Interviewer: The target is an SH2 domain-containing protein from Percomorphaceae.

Target sequence: MEREGLFIQSIYYGKIGSVVTERLLERFGQDGSFLLRDSETVQGAYCLCVRKAPFVYTYRLSHSTSGWSLQDSGESLRRFEALESLINHYRRVTVTRVGIVPLIAPLNKTQIPDSICEEFLYLEMSSGSSKT

Starting minibinder: MESEEEIKKYLKHYLDKEDFKRAERLLRKRNLFALAGFLFSILDKVDEDYRGSLRRVAEYILEIAEEEAAQ

Modelled complex:
């Protein structure tokens, strides 16, 4: 994650879990809003989470020696050297061609009030903020 | 309501093969209360990365079931 540019950093929410992700996208997003977070089940993987009401869609992004890929997509063999390249690709392709929902509007962390972020972390203290 | 095919695509993504077959059968029969109940019952065993997404689908299906029952 530290190797990614400012765009990826702006949408990367760390280890917030699926429940907090849904609440953020529901409250502060719109259809096509997306964010990036840590996978809670696969070390070194991330989740690309996209709102398309009434649902929030979660795609796992995993890294191999060949690069980043979107797990379980119709293009599971396509690889990217960087997460930004992956996201830019999937923002350009059509939904029907690759089977993912539109990535329209990144949910930038600056759109989330600091007090709300603290509130969500407090509510999920045992599950979402850090390892002790 | 989202199309039956779109819901099936979602459930296939989040559920293992056995759970998906059960969910698909319930959806095909339009037994929506049973489908919602089943999805809620398996949330704890679903991959944690997908649990929020699956919960939202289950809640949506329950809402549709309740709306149909009220007609």
């Amino acid at each position: 994650m530290e190797r990614e540019g400012l765009f990826i950093q702006s949408i990367y929410y760390g280890k917030i879990g699926s429940v907090v992700t849904e609440r953020l996208l529901e409250r502060f997003g719109q259809d096509g809003s997306f964010l990036l977070r840590d996978s809670e089940t696969v070390q070194g993987a991330y989740c690309l989470c996209v709102r398309k009401a009434p649902f929030v869609y979660t795609y796992r992004l995993s890294h191999s020696t060949s690069g980043w890929s979107l797990q379980d997509s119709g293009e599971s063999l396509r690889r990217f050297e960087a997460l930004e390249s992956l996201i830019n690709h999937y923002r350009r392709v059509t939904v029907t061609r690759v089977g993912i929902v539109p990535l329209i509007a990144p949910l930038n962390k600056t759109q989330i009030p600091d007090s709300i972020c603290e509130e969500f972390l407090y509510l999920e203290m045992s599950s979402g903020s850090s390892k002790t | 309501m989202e199309s039956e095919e779109e819901i099936k695509k979602y459930l296939k993504h989040y559920l293992d093969k056995e759970d998906f077959k059960r969910a698909e059968r319930l959806l095909r029969k339009r037994n929506l209360f049973a489908l919602a109940g089943f999805l809620f019952s398996i949330l704890d065993k679903v991959d944690e990365d997908y649990r929020g997404s699956l919960r939202r689908v289950a809640e949506y299906i329950l809402e549709i079931a309740e709306e149909e029952a009220a007609q």

Designer: All structures and outcomes here are computed predictions, plausible but unverified by measurement.

Interviewer: I'm thinking about Tyr10→His, Glu48→Pro and Ser53→Pro for the binder. Worth it?

Designer: Probably, yes. A gain in binding is predicted, and this variant becomes the reference. His10 keeps the contacts with target Phe55 and Tyr57 and adds a hydrogen bond to the latter, as does binder Glu6. Pro48 removes a negative charge beside target Glu40, and its backbone bonds to target Ser18. Together these may outweigh losing Ser53's hydrogen bonds to target Val56 and Thr58.

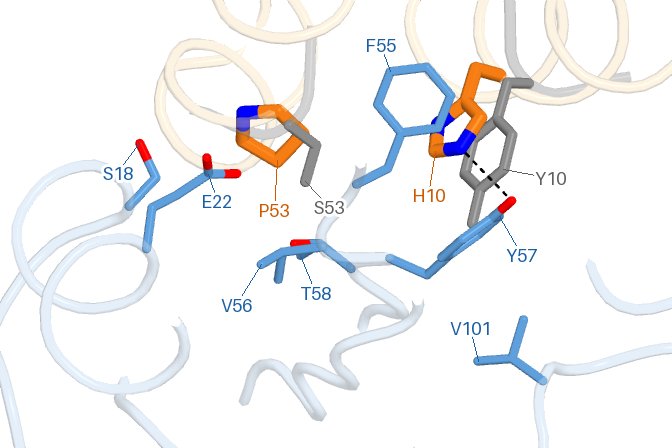
Tyr10→His and Ser53→Pro, with old side chains gray, new ones orange, and target residues including Phe55, Tyr57 and Thr58 blue. Dashes in these pictures mark polar contacts in a single prediction; a bond that most other predictions lack is treated as absent in the text.

Interviewer: Is binding lower or higher after Asp47→Leu, Arg56→Ile and Tyr60→Ile?

Designer: Much lower, by prediction. The hydrocarbon side chains cannot replace two salt bridges, from Asp47 to target Arg60 and from Arg56 to target Glu26. The binder also shifts, losing hydrogen bonds to target Ser18, Arg37 and Tyr57.

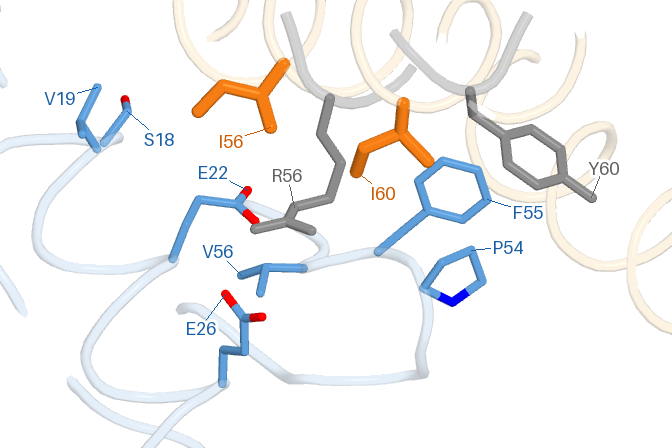
Arg56→Ile and Tyr60→Ile beside target Glu22, Glu26, Pro54 and Phe55.

Interviewer: Does the variant with His10→Ile, Tyr50→Lys and Tyr60→Glu lose or gain affinity?

Designer: It is predicted to lose a great deal, with no reliable bound arrangement. It removes three rings that lie against target Pro54, Phe55, Tyr57 and Thr58, a surface that may suit charged replacements poorly.

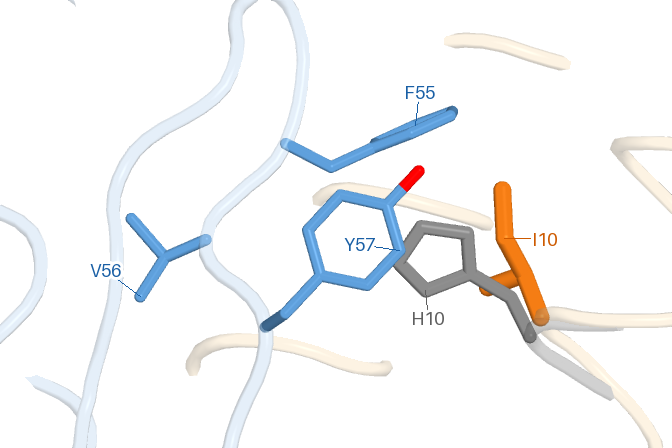
His10→Ile overlaid on the reference pose, near target Phe55, Val56 and Tyr57.

Interviewer: Are Glu2→Tyr, Tyr14→Leu, Tyr50→Thr and Arg56→Phe worth making?

Designer: Probably not; binding is predicted to fall sharply, and the binder's placement becomes uncertain. Phenylalanine cannot keep Arg56's salt bridge to target Glu26, and threonine may be too short to reach target Thr58 as Tyr50 does.

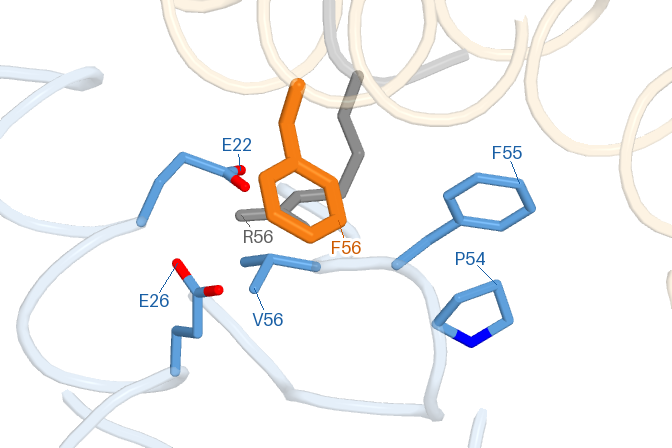
Arg56→Phe with target Glu22, Glu26 and Phe55.

Interviewer: Is binding lower or higher with Glu2→Arg, Tyr14→His, Val57→Asn and Tyr60→Phe?

Designer: Much higher in the prediction, making this the new reference. Where Tyr14 only grazes the target, His14 rests against target Tyr57 and hydrogen-bonds to the backbone of target Thr58. Binder His10 trades its bond to target Tyr57 for one to the target's Val56 backbone. Histidine's compact, polar ring seems suited to this strand, though no substitution can take sole credit. Asn57 and Phe60 preserve contact with target Phe55, while Arg2 makes no lasting contact.

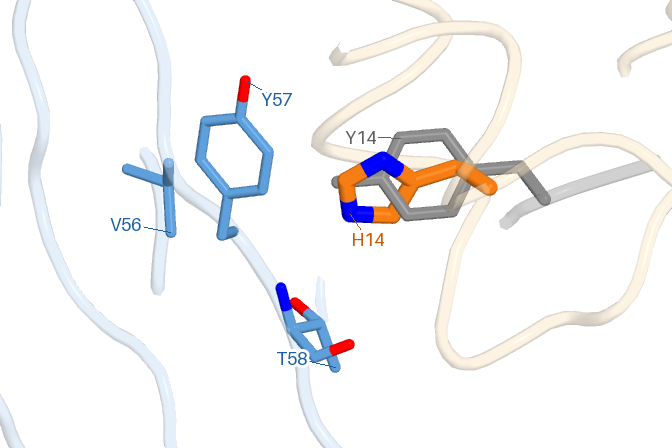
Tyr14→His beside target Val56, Tyr57 and Thr58.

Interviewer: Against that reference, do Asp49→Met, Tyr50→Phe and Pro53→Ala lose or gain affinity?

Designer: They lose predicted affinity. Asp49 forms salt bridges with target Arg37 and Arg60 and hydrogen bonds along the target's Ser39 to Thr41 loop. Methionine still touches that pocket but offers no charge, and Phe50's broader contacts apparently don't compensate.

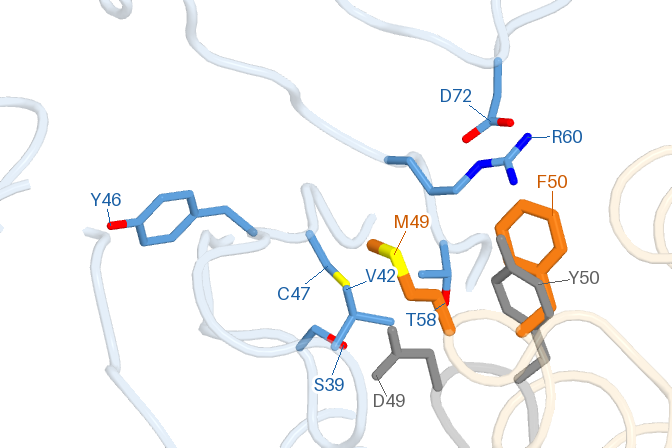
Asp49→Met and Tyr50→Phe among target Ser39, Val42, Thr58 and Arg60.

Interviewer: Would Ile7→Val, Asp47→Gln, Pro48→Val and Tyr50→His pay off?

Designer: Probably not; weaker binding is expected. Neutral Gln47 touches target Arg60 without the former salt bridge, Val48 lacks proline's backbone bond to target Ser18, and His50 only brushes target Thr58. Val7 keeps the contact with target Phe55.

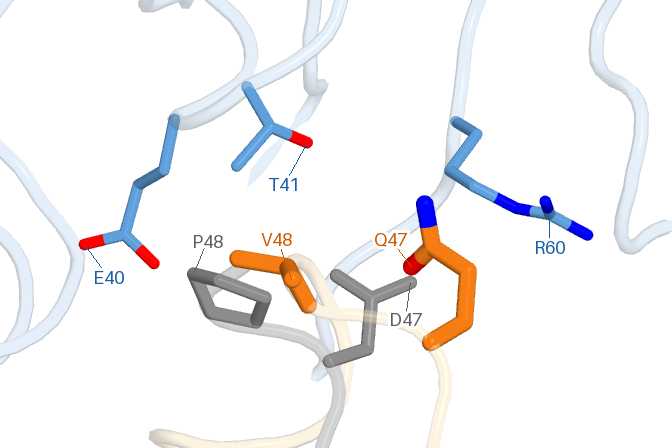
Pro48→Val and Asp47→Gln near target Glu40, Thr41 and Arg60.

Interviewer: Which way does binding move after Glu6→Phe, Asp49→Tyr, Pro53→Gly and Phe60→Met?

Designer: Far down, in the prediction, and no dependable pose emerges. Tyrosine puts a bulky neutral ring where Asp49 pairs with two target arginines, and glycine may loosen the binder's helix.

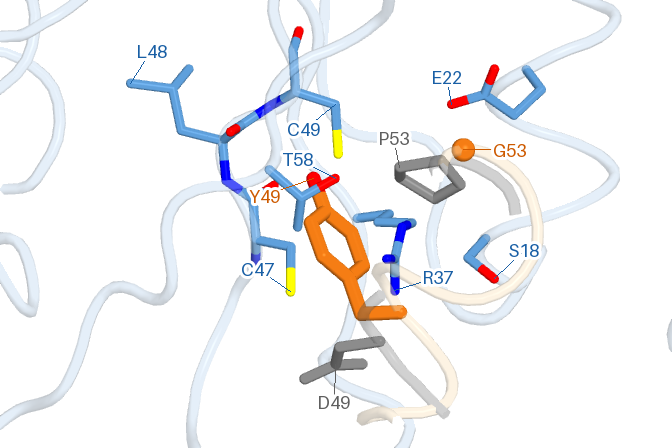
Asp49→Tyr and Pro53→Gly overlaid on the reference pose, with target Glu22, Arg37 and Cys47.

Interviewer: Is affinity lost or gained with Glu6→Arg, Arg51→Tyr, Gly52→Leu and Pro53→Arg?

Designer: A large loss is predicted, with the docking unresolved. In the reference, Gly52's backbone bonds to target Ser18 and Pro53 lies against target Glu22, so larger side chains may crowd that target helix.

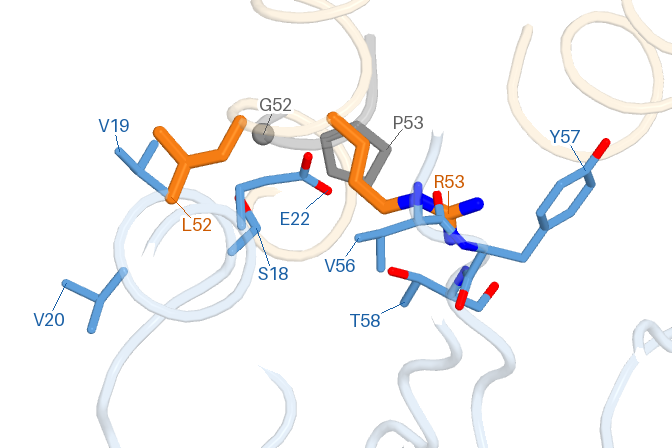
Pro53→Arg and Gly52→Leu overlaid on the reference pose, near target Ser18, Val19 and Glu22.

Interviewer: What about Ile7→Ser, Lys9→Gln, Arg51→Pro and Asn57→His? Worth it?

Designer: Probably not; modelled binding drops steeply, with no trustworthy placement. Serine would offer target Phe55 less nonpolar surface than Ile7 does, and Pro51 could distort the binder near Asp49, but both explanations are inferences.

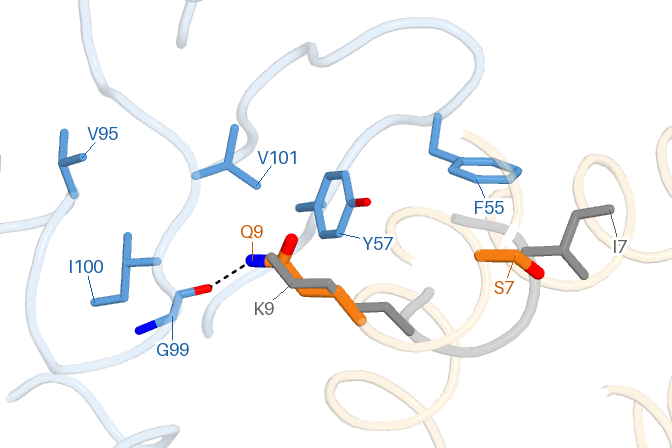
Lys9→Gln and Ile7→Ser with target Phe55, Tyr57 and Gly99.

Interviewer: Is binding lower or higher after Glu6→Asp, Lys9→Glu and Pro53→Glu?

Designer: It is predicted to be far lower. Glu53 gains hydrogen bonds to target Thr58, but binder His10 and His13 lose theirs to the target backbone, and position 9 lets go of target Tyr57. The new bonds seem a poor trade for the first helix's grip.

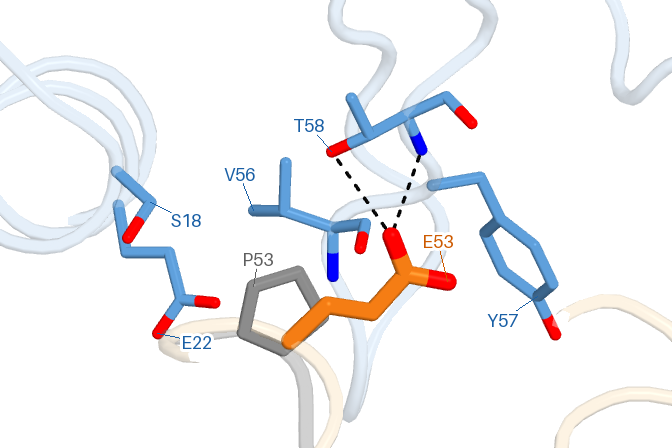
Pro53→Glu among target Glu22, Val56, Tyr57 and Thr58.

Interviewer: Does a variant carrying Pro48→Glu, Asn57→Gly, Phe60→Tyr and Glu66→Lys lose or gain affinity?

Designer: It is expected to lose affinity. Glu48 keeps the backbone bond to target Ser18 but restores a likely repulsion with target Glu40, and Gly57 scarcely reaches target Phe55. Tyr60 retains phenylalanine's contacts, while position 66 stays off the interface.

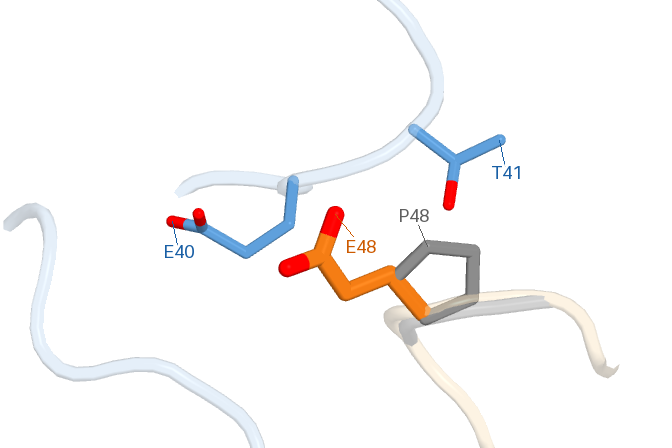
Pro48→Glu beside target Glu40 and Thr41.

Interviewer: Are Lys9→Leu, His13→Leu, His14→Leu and Tyr50→Glu worthwhile?

Designer: Probably not; predicted binding falls greatly. Both histidines hydrogen-bond to the backbone of target Thr58, which leucine side chains cannot do. Leu13 still touches target Tyr57, but the other three new residues make no stable contact.

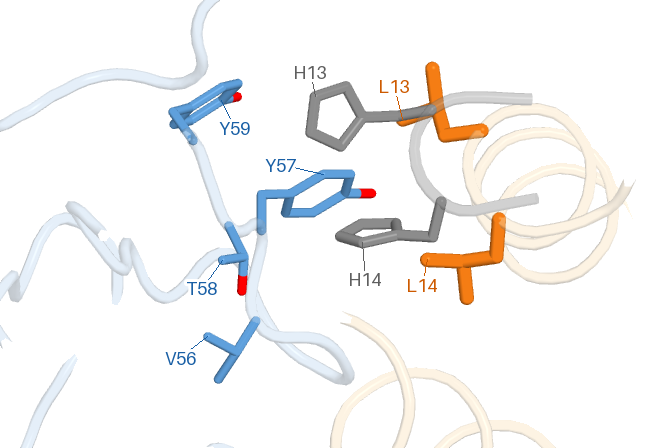
His13→Leu and His14→Leu along target Val56 to Tyr59.

Interviewer: Do Lys9→Tyr, His14→Asn and Phe60→Ala lower or raise binding?

Designer: They lower it greatly, by prediction. Tyr9 adds a hydrogen bond to the backbone of target Gly99, but the shorter Asn14 loses the bond to target Thr58, and Ala60 gives up target Pro54. Polarity alone may be insufficient at position 14.

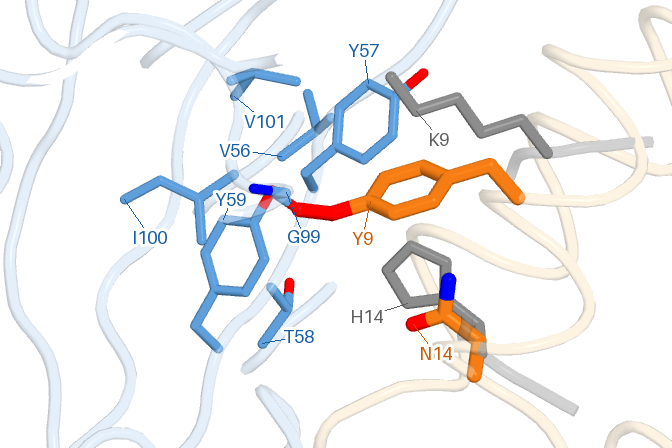
Lys9→Tyr and His14→Asn near target Tyr57, Thr58 and Gly99.

Interviewer: With Glu6→Ala, His14→Phe and Asp49→Ser, does the binder lose or gain affinity?

Designer: It loses much of its predicted affinity and cannot be placed reliably. Phenylalanine lacks the ring nitrogens available for bonding to target Thr58, and serine lacks the charge that pairs with target Arg37 and Arg60.

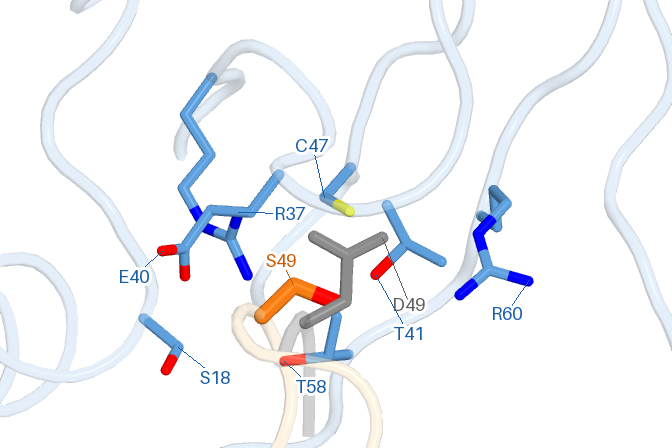
Asp49→Ser overlaid on the reference pose, with target Arg37, Thr41 and Arg60.

Interviewer: I'm considering His10→Lys, His14→Asn, Arg56→Leu and Phe60→Val. Worth it?

Designer: Probably not; a large fall in binding is predicted, with no clear pose. Arg56 contacts the target only lightly in the reference, so the likelier costs are the two strand-binding histidines and the ring against target Pro54 and Phe55.

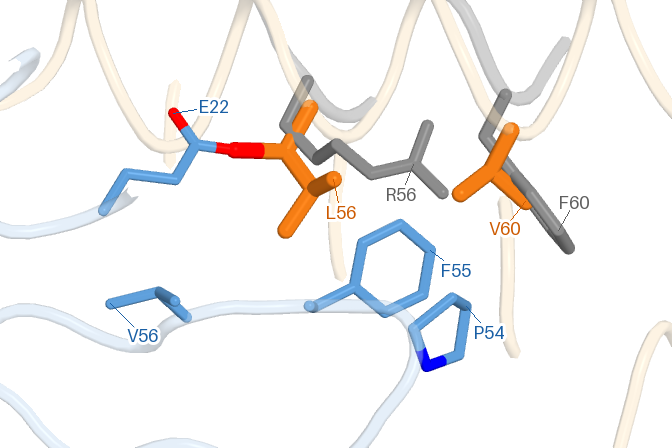
Arg56→Leu and Phe60→Val beside target Glu22, Pro54 and Phe55.

Interviewer: Is binding lower or higher after Asp47→Tyr, Asp49→Ser, Tyr50→Met and Arg56→Lys?

Designer: Far lower, as computed, and the bound geometry is uncertain. Removing both aspartates eliminates the binder's salt-bridge partners for target Arg37 and Arg60, a plausible cause.

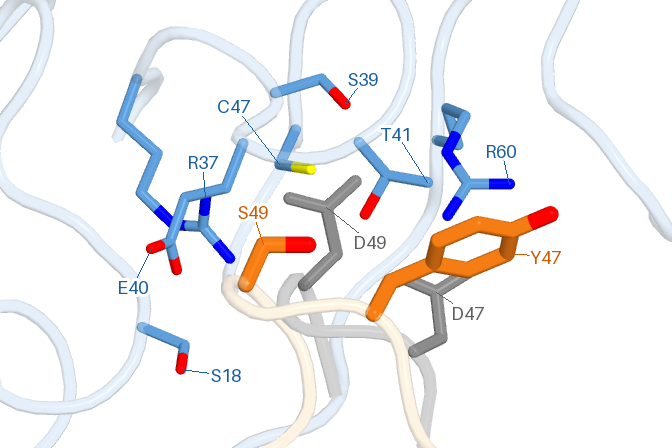
Asp49→Ser and Asp47→Tyr overlaid on the reference pose, near target Arg37, Ser39, Thr41 and Arg60.

Interviewer: Which design comes out best overall?

Designer: The fifth variant, predicted to bind far better than the start. It carries Glu2→Arg, Tyr10→His, Tyr14→His, Glu48→Pro, Ser53→Pro, Val57→Asn and Tyr60→Phe.

Its sequence is: MRSEEEIKKHLKHHLDKEDFKRAERLLRKRNLFALAGFLFSILDKVDPDYRGPLRRNAEFILEIAEEEAAQ

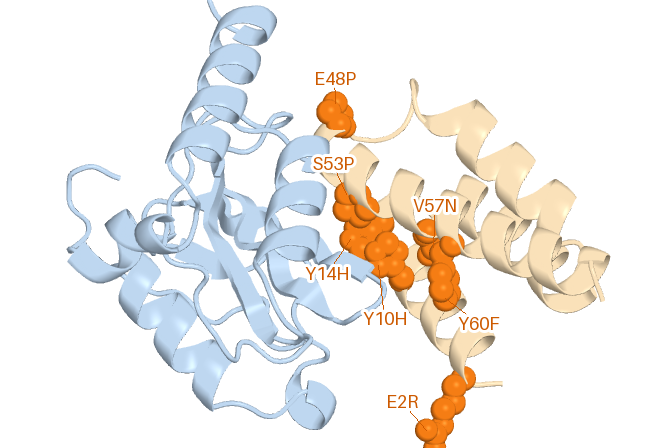
The final complex, with the target pale blue, the binder pale orange and side chains that differ from the start as orange spheres.

Interviewer: So what does this target want from a binder?

Designer: Because substitutions come in groups, individual roles are inferred. The predictions favor short acidic side chains at binder positions 47 and 49, facing the target's Arg37, Arg60 and Ser39 to Thr41 loop. Nearby, they favor compact, uncharged Pro48, Gly52 and Pro53 in the binder, with Tyr50 against target Thr58.

Along the target's Val56 to Tyr59 strand, they favor histidines at binder positions 10, 13 and 14, which combine ring packing with hydrogen bonds to the backbone. Binder Ile7, Asn57 and Phe60 cover target Phe55, while binder Lys9 lies against target Tyr57.

They argue against neutralizing the aspartates, replacing the histidines, adding bulk at binder positions 52 and 53, putting an acid at 48, or giving up the aromatic ring at 60.